# Shaping a nanobody against an SMI1/KNR4 family protein

The target, an SMI1/KNR4 family protein from Bacteroidota: MKSKKQPEDFYEVEITPEYLKVCHPFNPDEQIAWQEIEEIKLVNTDEGPFLPDVWMLLSGNGKACLIPQGSKGWNNVYEIVSKYEGFNFENVIKSALCTDNQIFDVWRKQ

The starting nanobody: QVQLVETGGGLVQPGGSLRLSCTASGFTFSDFWMHWVRQAPGKGLEWLSSISATDGVTSYADSVKGRFTISRDNAKNTLYLQMNSLQPDDTAVYFCARLKQGPDGGRGLYWGQGTQVTVSS

In silico complex, binder last:
């Protein structure tokens, strides 16, 4: 068989100066303005070999975007938000080492 | 394949200084945040510091602020940790680390074999 797509490869992330948008063929589009983001979390899951096991959750103002690690846009979003004042690299490292389902708070708007 | 090799550890007296180096290969070093972590005898891993890929943004754990300085030289694929005012509690194996990302994804860190720092009179 030809090279296989991973589950995270179906996520498309659009980054503009105003907003972040996440699209997937089987899910409704998710969109949040950068200024609306109030919390950022890393979500570790163990949902089997066919689903992503680390997600970035960006939420605020009743909106949310959920981006799986390994998707095309993950690194670009991470580079932006990891420069926010108060971003918690300790919890990023803990998420990377954790083997269980768990949620790690990595940033909260002041 | 991602490789990280830490050097520069050693025995130093309290109040002394050391500079650690980490040479990276097998990936585009300038694309990634890099981190220093340590493990003291009988303890878990402790995050110390992080530095952005290209624009010099840094963050430090409270336990090392003002004493440790992270830096990088992307032309040499090398990460540094300058450690000043060392105390016995800084005794540990020190590792540089990169998050796993991309097609080989999943949870975890890439890290090297570590370099021993011992602070003792």
């Amino acid at each position: 068989m030809k090279s296989k797509k991973q589950p995270e490869d179906f996520y498309e992330v659009e980054i503009t100066p105003e907003y972040l948008k996440v699209c997937h063929p089987f899910n409704p589009d998710e969109q949040i303005a950068w200024q609306e983001i109030e919390e950022i979390k890393l979500v570790n899951t163990d949902e089997g070999p066919f689903l992503p096991d680390v997600w970035m959750l960006l939420s605020g103002n009743g909106k949310a975007c959920l981006i799986p690690q390994g998707s095309k846009g993950w690194n670009n979003v991470y580079e932006i938000v990891s420069k926010y004042e108060g971003f918690n690299f300790e919890n990023v490292i803990k998420s990377a080492l954790c083997t269980d389902n768990q949620i790690f708070d990595v940033w909260r708007k002041q | 394949q991602v490789q990280l090799v830490e050097t520069g550890g050693g025995l130093v007296q309290p109040g002394g200084s050391l500079r650690l180096s980490c040479t990276a290969s097998g990936f585009t070093f300038s694309d990634f945040w890099m981190h220093w972590v340590r493990q003291a005898p009988g303890k878990g891993l402790e995050w110390l510091s992080s530095i952005s890929a290209t624009d010099g943004v840094t963050s430090y754990a409270d336990s090392v602020k003002g004493r440790f300085t992270i830096s990088r030289d992307n032309a040499k694929n090398t990460l540094y940790l300058q450690m000043n005012s060392l105390q016995p509690d800084d005794t540990a194996v020190y590792f540089c680390a990169r998050l796993k990302q991309g097609p080989d994804g999943g949870r975890g860190l890439y890290w090297g074999q570590g370099t021993q720092v011992t602070v003792s009179s």

Residues are numbered sequentially along each chain, without an antibody numbering scheme. All structures and effects on binding are computed estimates, untested by experiment.

The site is largely helical. Target Phe89, Val92, Ile93, Ala96 and Leu97 form a hydrophobic stretch that meets the nanobody's framework and its binding loops, the CDRs. Nearby, target Tyr78, Glu79, Ser82 and Lys83 face CDR1, with CDR2 also touching the lysine. CDR3 reaches toward the loops around target Asp53, Gln69 and Cys98.

Each mutant is made from the working design, the best so far, and compared with it. Mutations always refer to the nanobody.

## CDR3 and the target loops

Arg107Lys replaces an arginine that rests against target Asn44, Val54 and Cys98 and hydrogen-bonds to the backbone of target Thr45, Asp53 and Cys98. Predicted target engagement is comparable to the working design's, and arginine stays. The lysine touches target Val54 and Ala96 and keeps the bond to Cys98, suggesting that a long, positive side chain can serve without arginine's whole network.

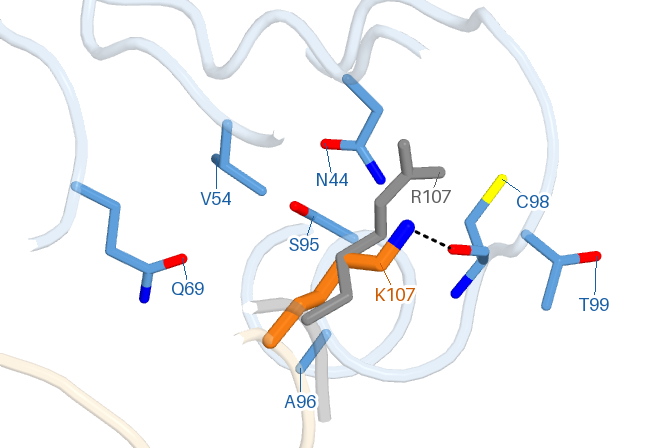
Arg107Lys, with the old side chain in gray, the new one in orange, and target residues including Val54, Ala96 and Cys98 in blue. Each close-up shows one of several predicted models, with close polar atoms joined by dashes; the discussion ignores those that don't recur across predictions.

## Along the hydrophobic stretch and its edges

Ser59Met lengthens a CDR2 residue lying against target Phe89. Where this mutation is made, predicted affinity drops steeply. No reliable bound arrangement emerges, so the new contacts are unknown, but methionine may need more room than the ring leaves.

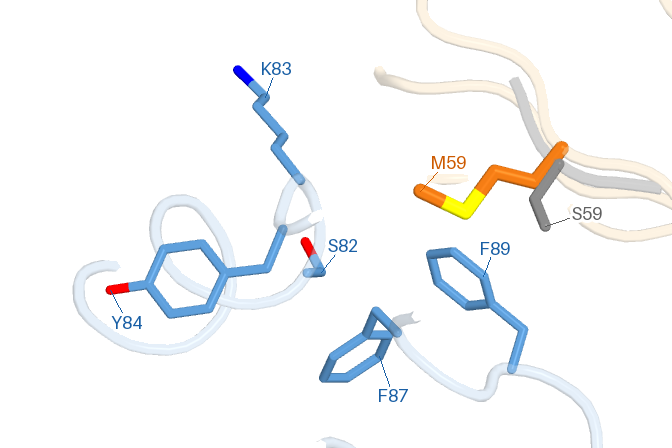
Ser59Met near target Lys83, Phe87 and Phe89.

Ser50Lys changes another CDR2 serine touching target Phe89. When it is modeled, the complex is strongly destabilized and the nanobody's placement becomes uncertain. A long, charged side chain is probably hard to bury beside an aromatic ring.

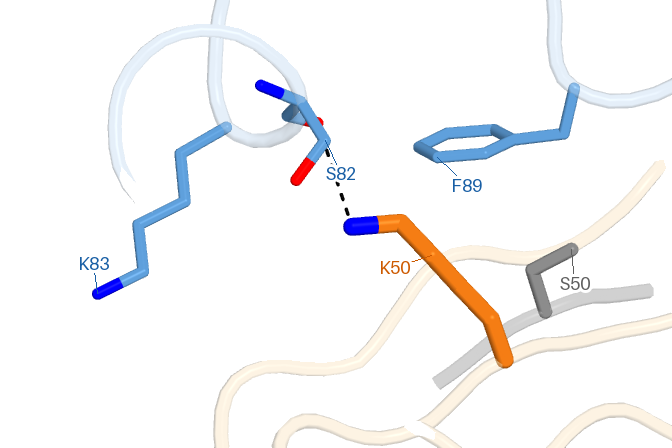
Ser50Lys near target Ser82, Lys83 and Phe89.

Gly108Ala adds a methyl group where the CDR3 backbone hydrogen-bonds to the backbone of target Ala96. With it, the nanobody is expected to bind far less tightly, and it finds no dependable fit. Glycine may permit a close approach or a backbone bend that even alanine hinders.

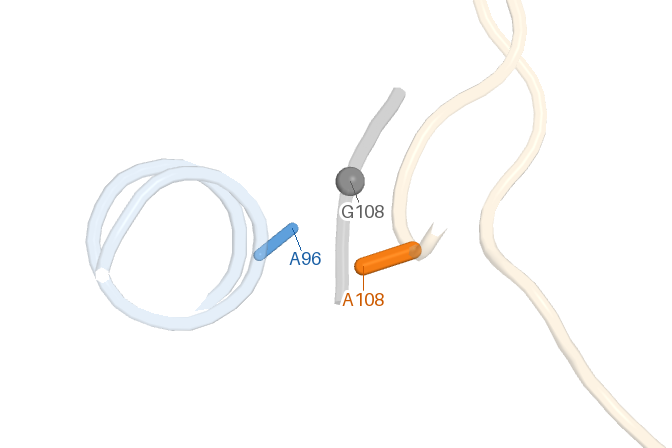
Gly108Ala beside target Ala96.

Val57Ile+Gln101Met alters a CDR2 valine resting on target Lys83 and a CDR3 glutamine that grazes target Gln69, Trp74, Asn75 and Tyr78. This mutant's computed affinity decreases. The isoleucine still meets target Lys83, and the methionine settles against target Gln69 and Tyr78. These contacts do not explain the loss, and either mutation could be responsible.

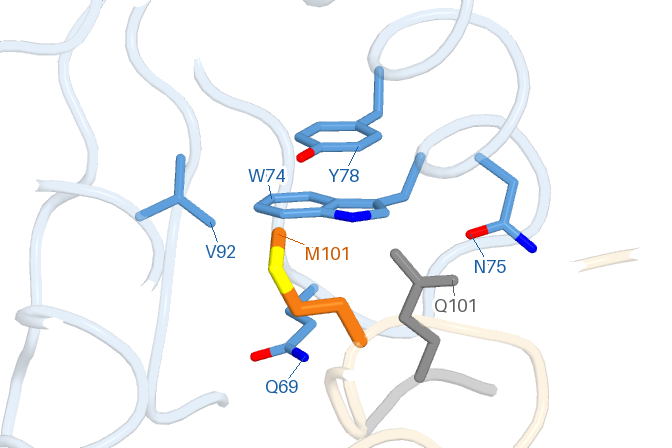
Gln101Met among target Gln69, Trp74, Asn75 and Tyr78.

Gly108Trp puts the largest side chain at the backbone link to target Ala96. Predicted engagement is greatly reduced, with no trustworthy model of the complex. Since alanine also fares badly, the trouble may be the loss of glycine itself.

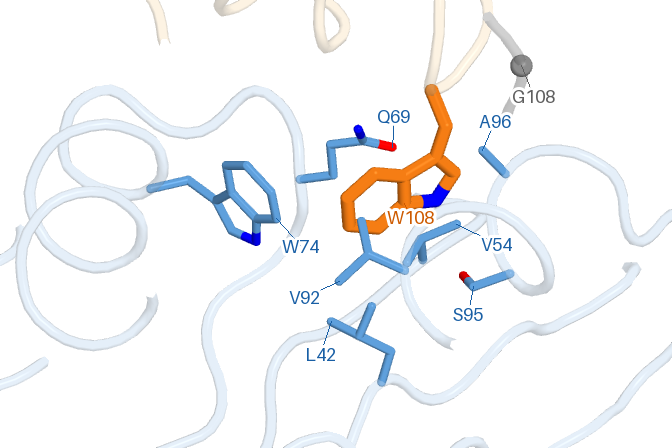
Gly108Trp near target Val54, Trp74 and Ala96.

Ser50Met+Arg107Asn changes the serine against target Phe89 and the arginine bonded to the target's loops. Where both are made, modeled affinity falls sharply, and the binding geometry is unresolved. Methionine could crowd the ring, as lysine may, and asparagine could be too short to reach the loops, but the effects cannot be separated.

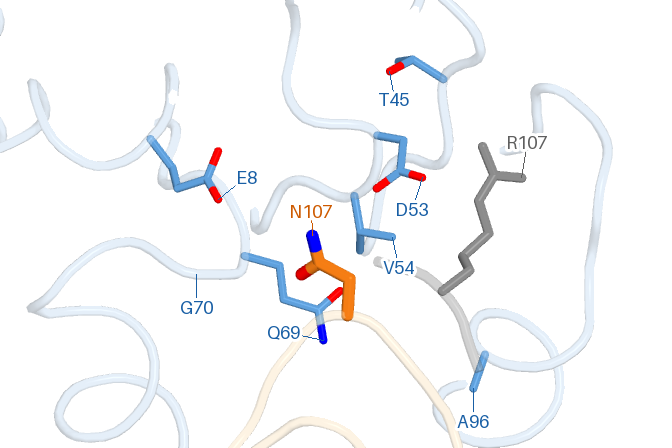
Arg107Asn, overlaid on the earlier design's pose, near target Thr45, Asp53 and Val54.

Leu99Asn+Gly102His replaces two CDR3 residues, a leucine against target Val92 and a glycine that brushes target Gly70. The modeled complex is severely destabilized and gives no reliable contacts. Asparagine may spoil a hydrophobic contact, histidine may distort the loop, or both.

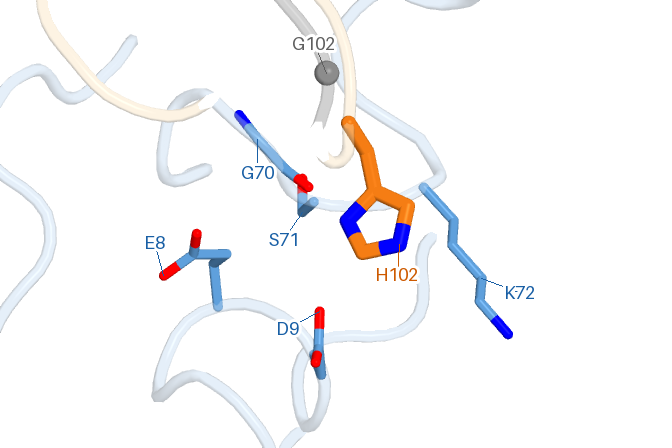
Gly102His near target Glu8, Gly70 and Lys72.

Ser52Glu places a negative charge at a CDR2 position in slight contact with target Lys83. The nanobody is expected to bind much less tightly, with no well-defined position on the target. Although glutamate can pair with lysine, here it may be too large or be repelled by nearby target Glu79.

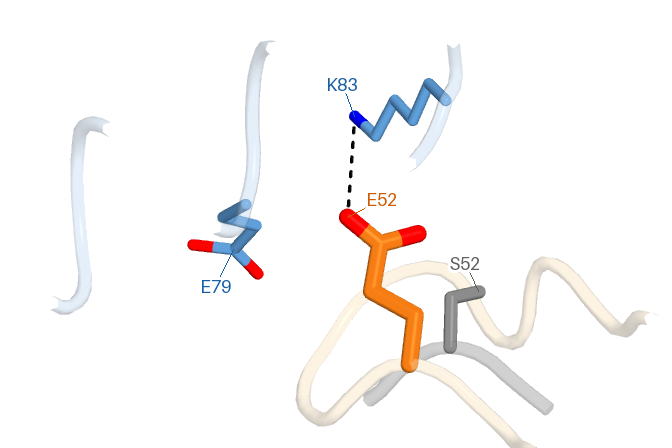
Ser52Glu near target Glu79 and Lys83.

Gly108Leu brings a branched hydrophobic side chain to the backbone contact with target Ala96. This mutant's predicted affinity decreases greatly, again without a credible fit. Small, medium and large replacements all fare poorly, which points to a need for glycine's flexibility or compactness.

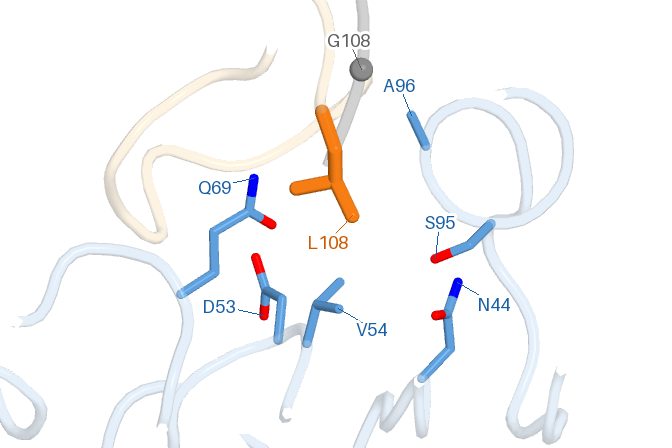
Gly108Leu near target Val54, Ser95 and Ala96.

## CDR3 and CDR2 across the helical face

Gln101Asn+Asp104Glu shortens the glutamine that skims target Gln69, Trp74, Asn75 and Tyr78, and lengthens a CDR3 aspartate with no lasting target contact. Predicted engagement improves, and both mutations enter the working design.

Binder Asn101 hydrogen-bonds to target Asn75 through both backbone and side chain, while binder Glu104 still has no steady partner. An amide can both donate and accept hydrogen bonds, and the shorter one may line up better with the target's amide. That is a plausible source of the gain, though neither mutation is tested alone.

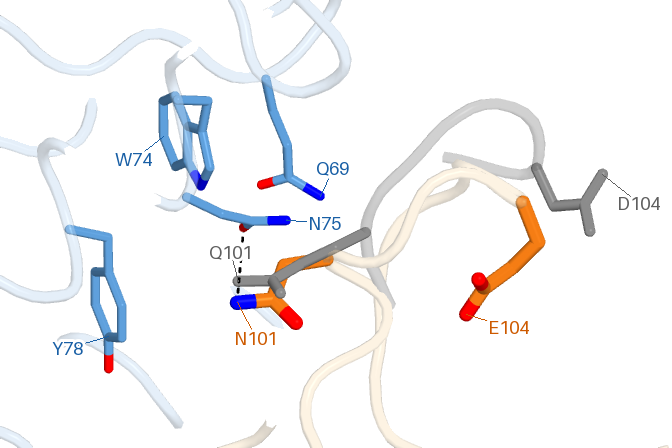
Gln101Asn+Asp104Glu with target Gln69, Trp74, Asn75 and Tyr78.

Asp55Glu+Leu99Phe extends a CDR2 aspartate that forms a salt bridge with target Lys83, close to the like charge of target Glu79, and enlarges the leucine on target Val92. Where this pair is introduced, predicted affinity plunges and no convincing complex forms. A displaced salt bridge or a crowded ring could contribute.

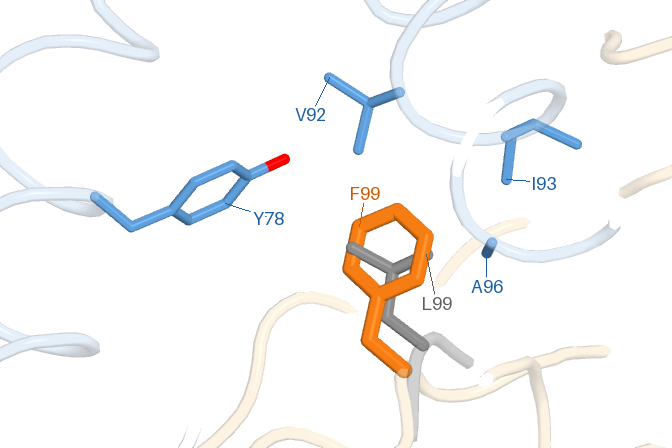
Leu99Phe, in the double mutant, near target Tyr78, Val92, Ile93 and Ala96.

Leu99Phe alone changes only the leucine against target Val92. When it is modeled, the complex is greatly destabilized, so this mutation could account for the preceding loss. The ring touches target Tyr78, Val92 and Ile93, contacts that do not themselves explain the result. Perhaps a rigid ring fits poorly where leucine adapts.

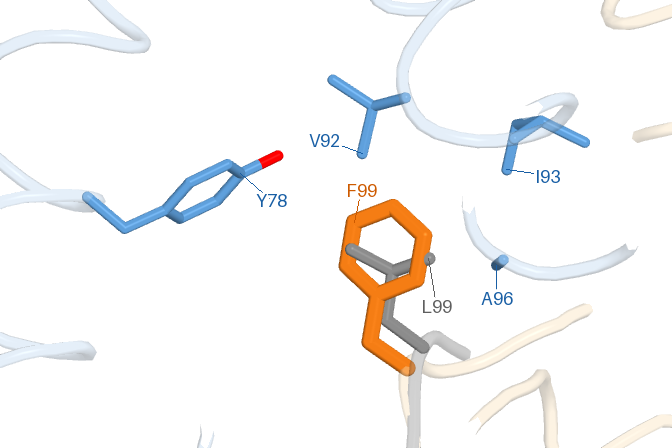
Leu99Phe alone, near target Tyr78, Val92, Ile93 and Ala96.

Ser52Tyr+Leu109Trp puts aromatic rings in place of the serine that grazes target Lys83 and a CDR3 leucine nestled against target Ile93, Ala96 and Leu97. With these, the nanobody is expected to bind far more weakly, and its orientation is uncertain. Excess bulk at either position is a possible cause.

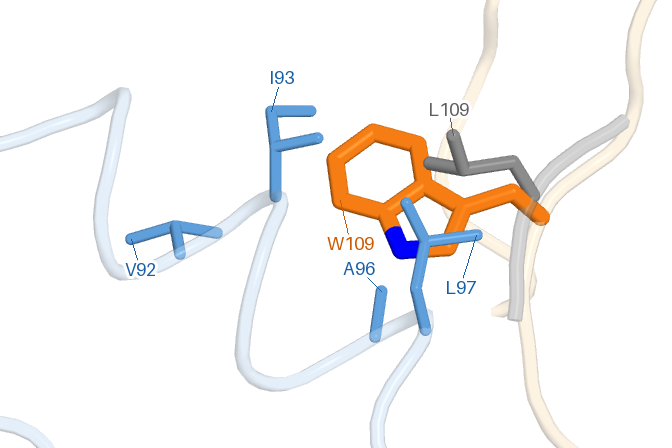
Leu109Trp, overlaid on the earlier design's pose, near target Ile93, Ala96 and Leu97.

Asn101Glu+Arg107Gly replaces the asparagine bonded to target Asn75 and the arginine that grips the target's loops, where it now also forms a salt bridge with target Asp53. This mutant's computed affinity decreases. The glutamate touches target Asn75 without hydrogen bonding, the glycine only brushes target Gln69, and binder Gly106 loses its backbone bond to that glutamine. Lost polar contacts probably explain the decline, though each mutation's share is unknown.

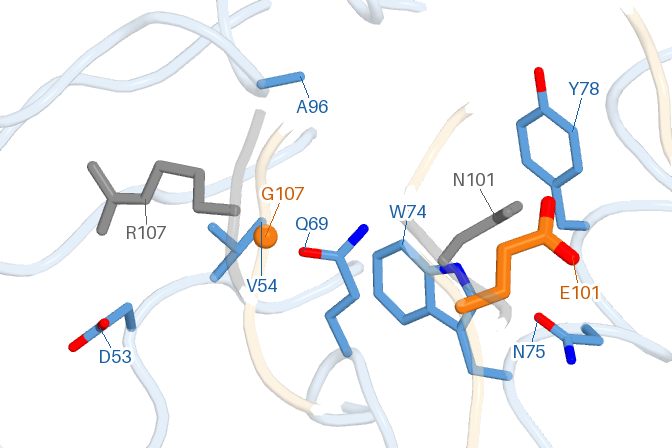
Asn101Glu+Arg107Gly with target Asp53, Val54, Gln69 and Asn75.

## CDR1 and the surface around target Tyr78

Trp33Val shrinks a CDR1 tryptophan that lies against target Tyr78, Ser82, Lys83 and Phe89 and hydrogen-bonds to target Glu79 and Ser82. Predicted engagement improves greatly, and the mutation joins the working design.

The valine sits against target Tyr78 and Glu79, and its neighbors gain contacts. The backbone of binder Asp31 bonds to target Asn75, binder Phe32 rests on the same residue, and binder His35 hydrogen-bonds to target Tyr78. In exchange, binder His35 leaves target Ile93, and binder Asn101 loses its backbone bond to target Asn75. The tryptophan, for all its contacts, may have been holding the rest of CDR1 away from the helix.

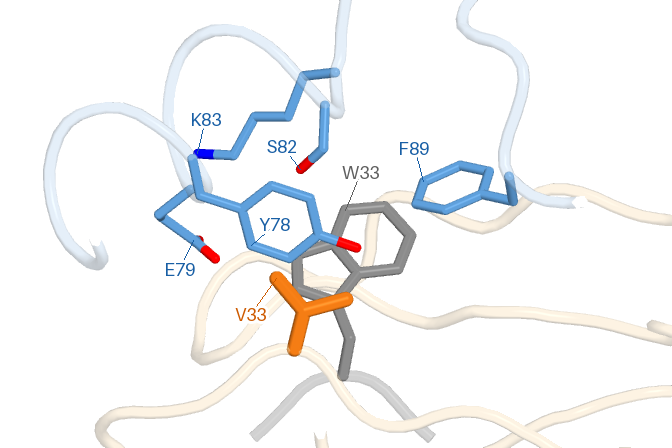
Trp33Val near target Tyr78, Glu79, Ser82, Lys83 and Phe89.

## The interface as a whole

The best design carries Trp33Val+Gln101Asn+Asp104Glu and is predicted to bind far better than the starting nanobody.

Its sequence: QVQLVETGGGLVQPGGSLRLSCTASGFTFSDFVMHWVRQAPGKGLEWLSSISATDGVTSYADSVKGRFTISRDNAKNTLYLQMNSLQPDDTAVYFCARLKNGPEGGRGLYWGQGTQVTVSS

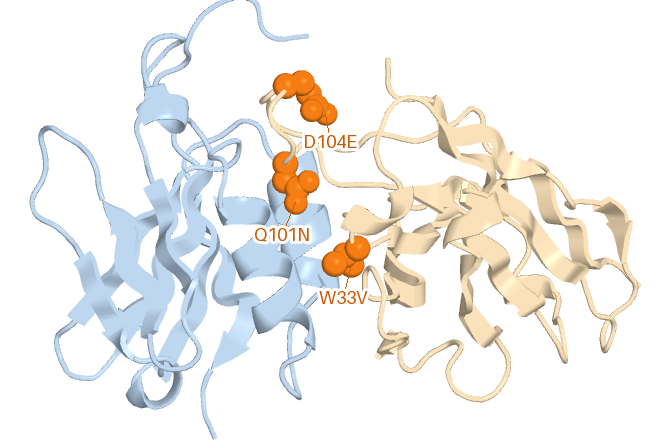
The final complex, with the target in pale blue, the nanobody in pale orange and the changed side chains as orange spheres.

The predictions favor keeping the cover over the hydrophobic stretch. Binder His35, Trp47, Ser50 and Ser59 surround target Phe89, while binder Val37, Leu45, Leu99, Leu109 and Trp111 cover target Val92, Ile93, Ala96 and Leu97. Leucine is preferred to phenylalanine at binder position 99.

Around that core, they favor a compact valine at binder position 33, glycine at 108 for the backbone bond to target Ala96, and a long, positive residue at 107. Asparagine at binder position 101 appears to suit target Asn75, although its benefit is seen only alongside Asp104Glu. Binder Asp55 retains its salt bridge to target Lys83.

They argue against replacing binder Gly108 or putting long or charged side chains in place of binder Ser50, Ser52 and Ser59. On this modeled surface, leaving room for a whole loop to approach seems to count for more than the contacts of one large side chain.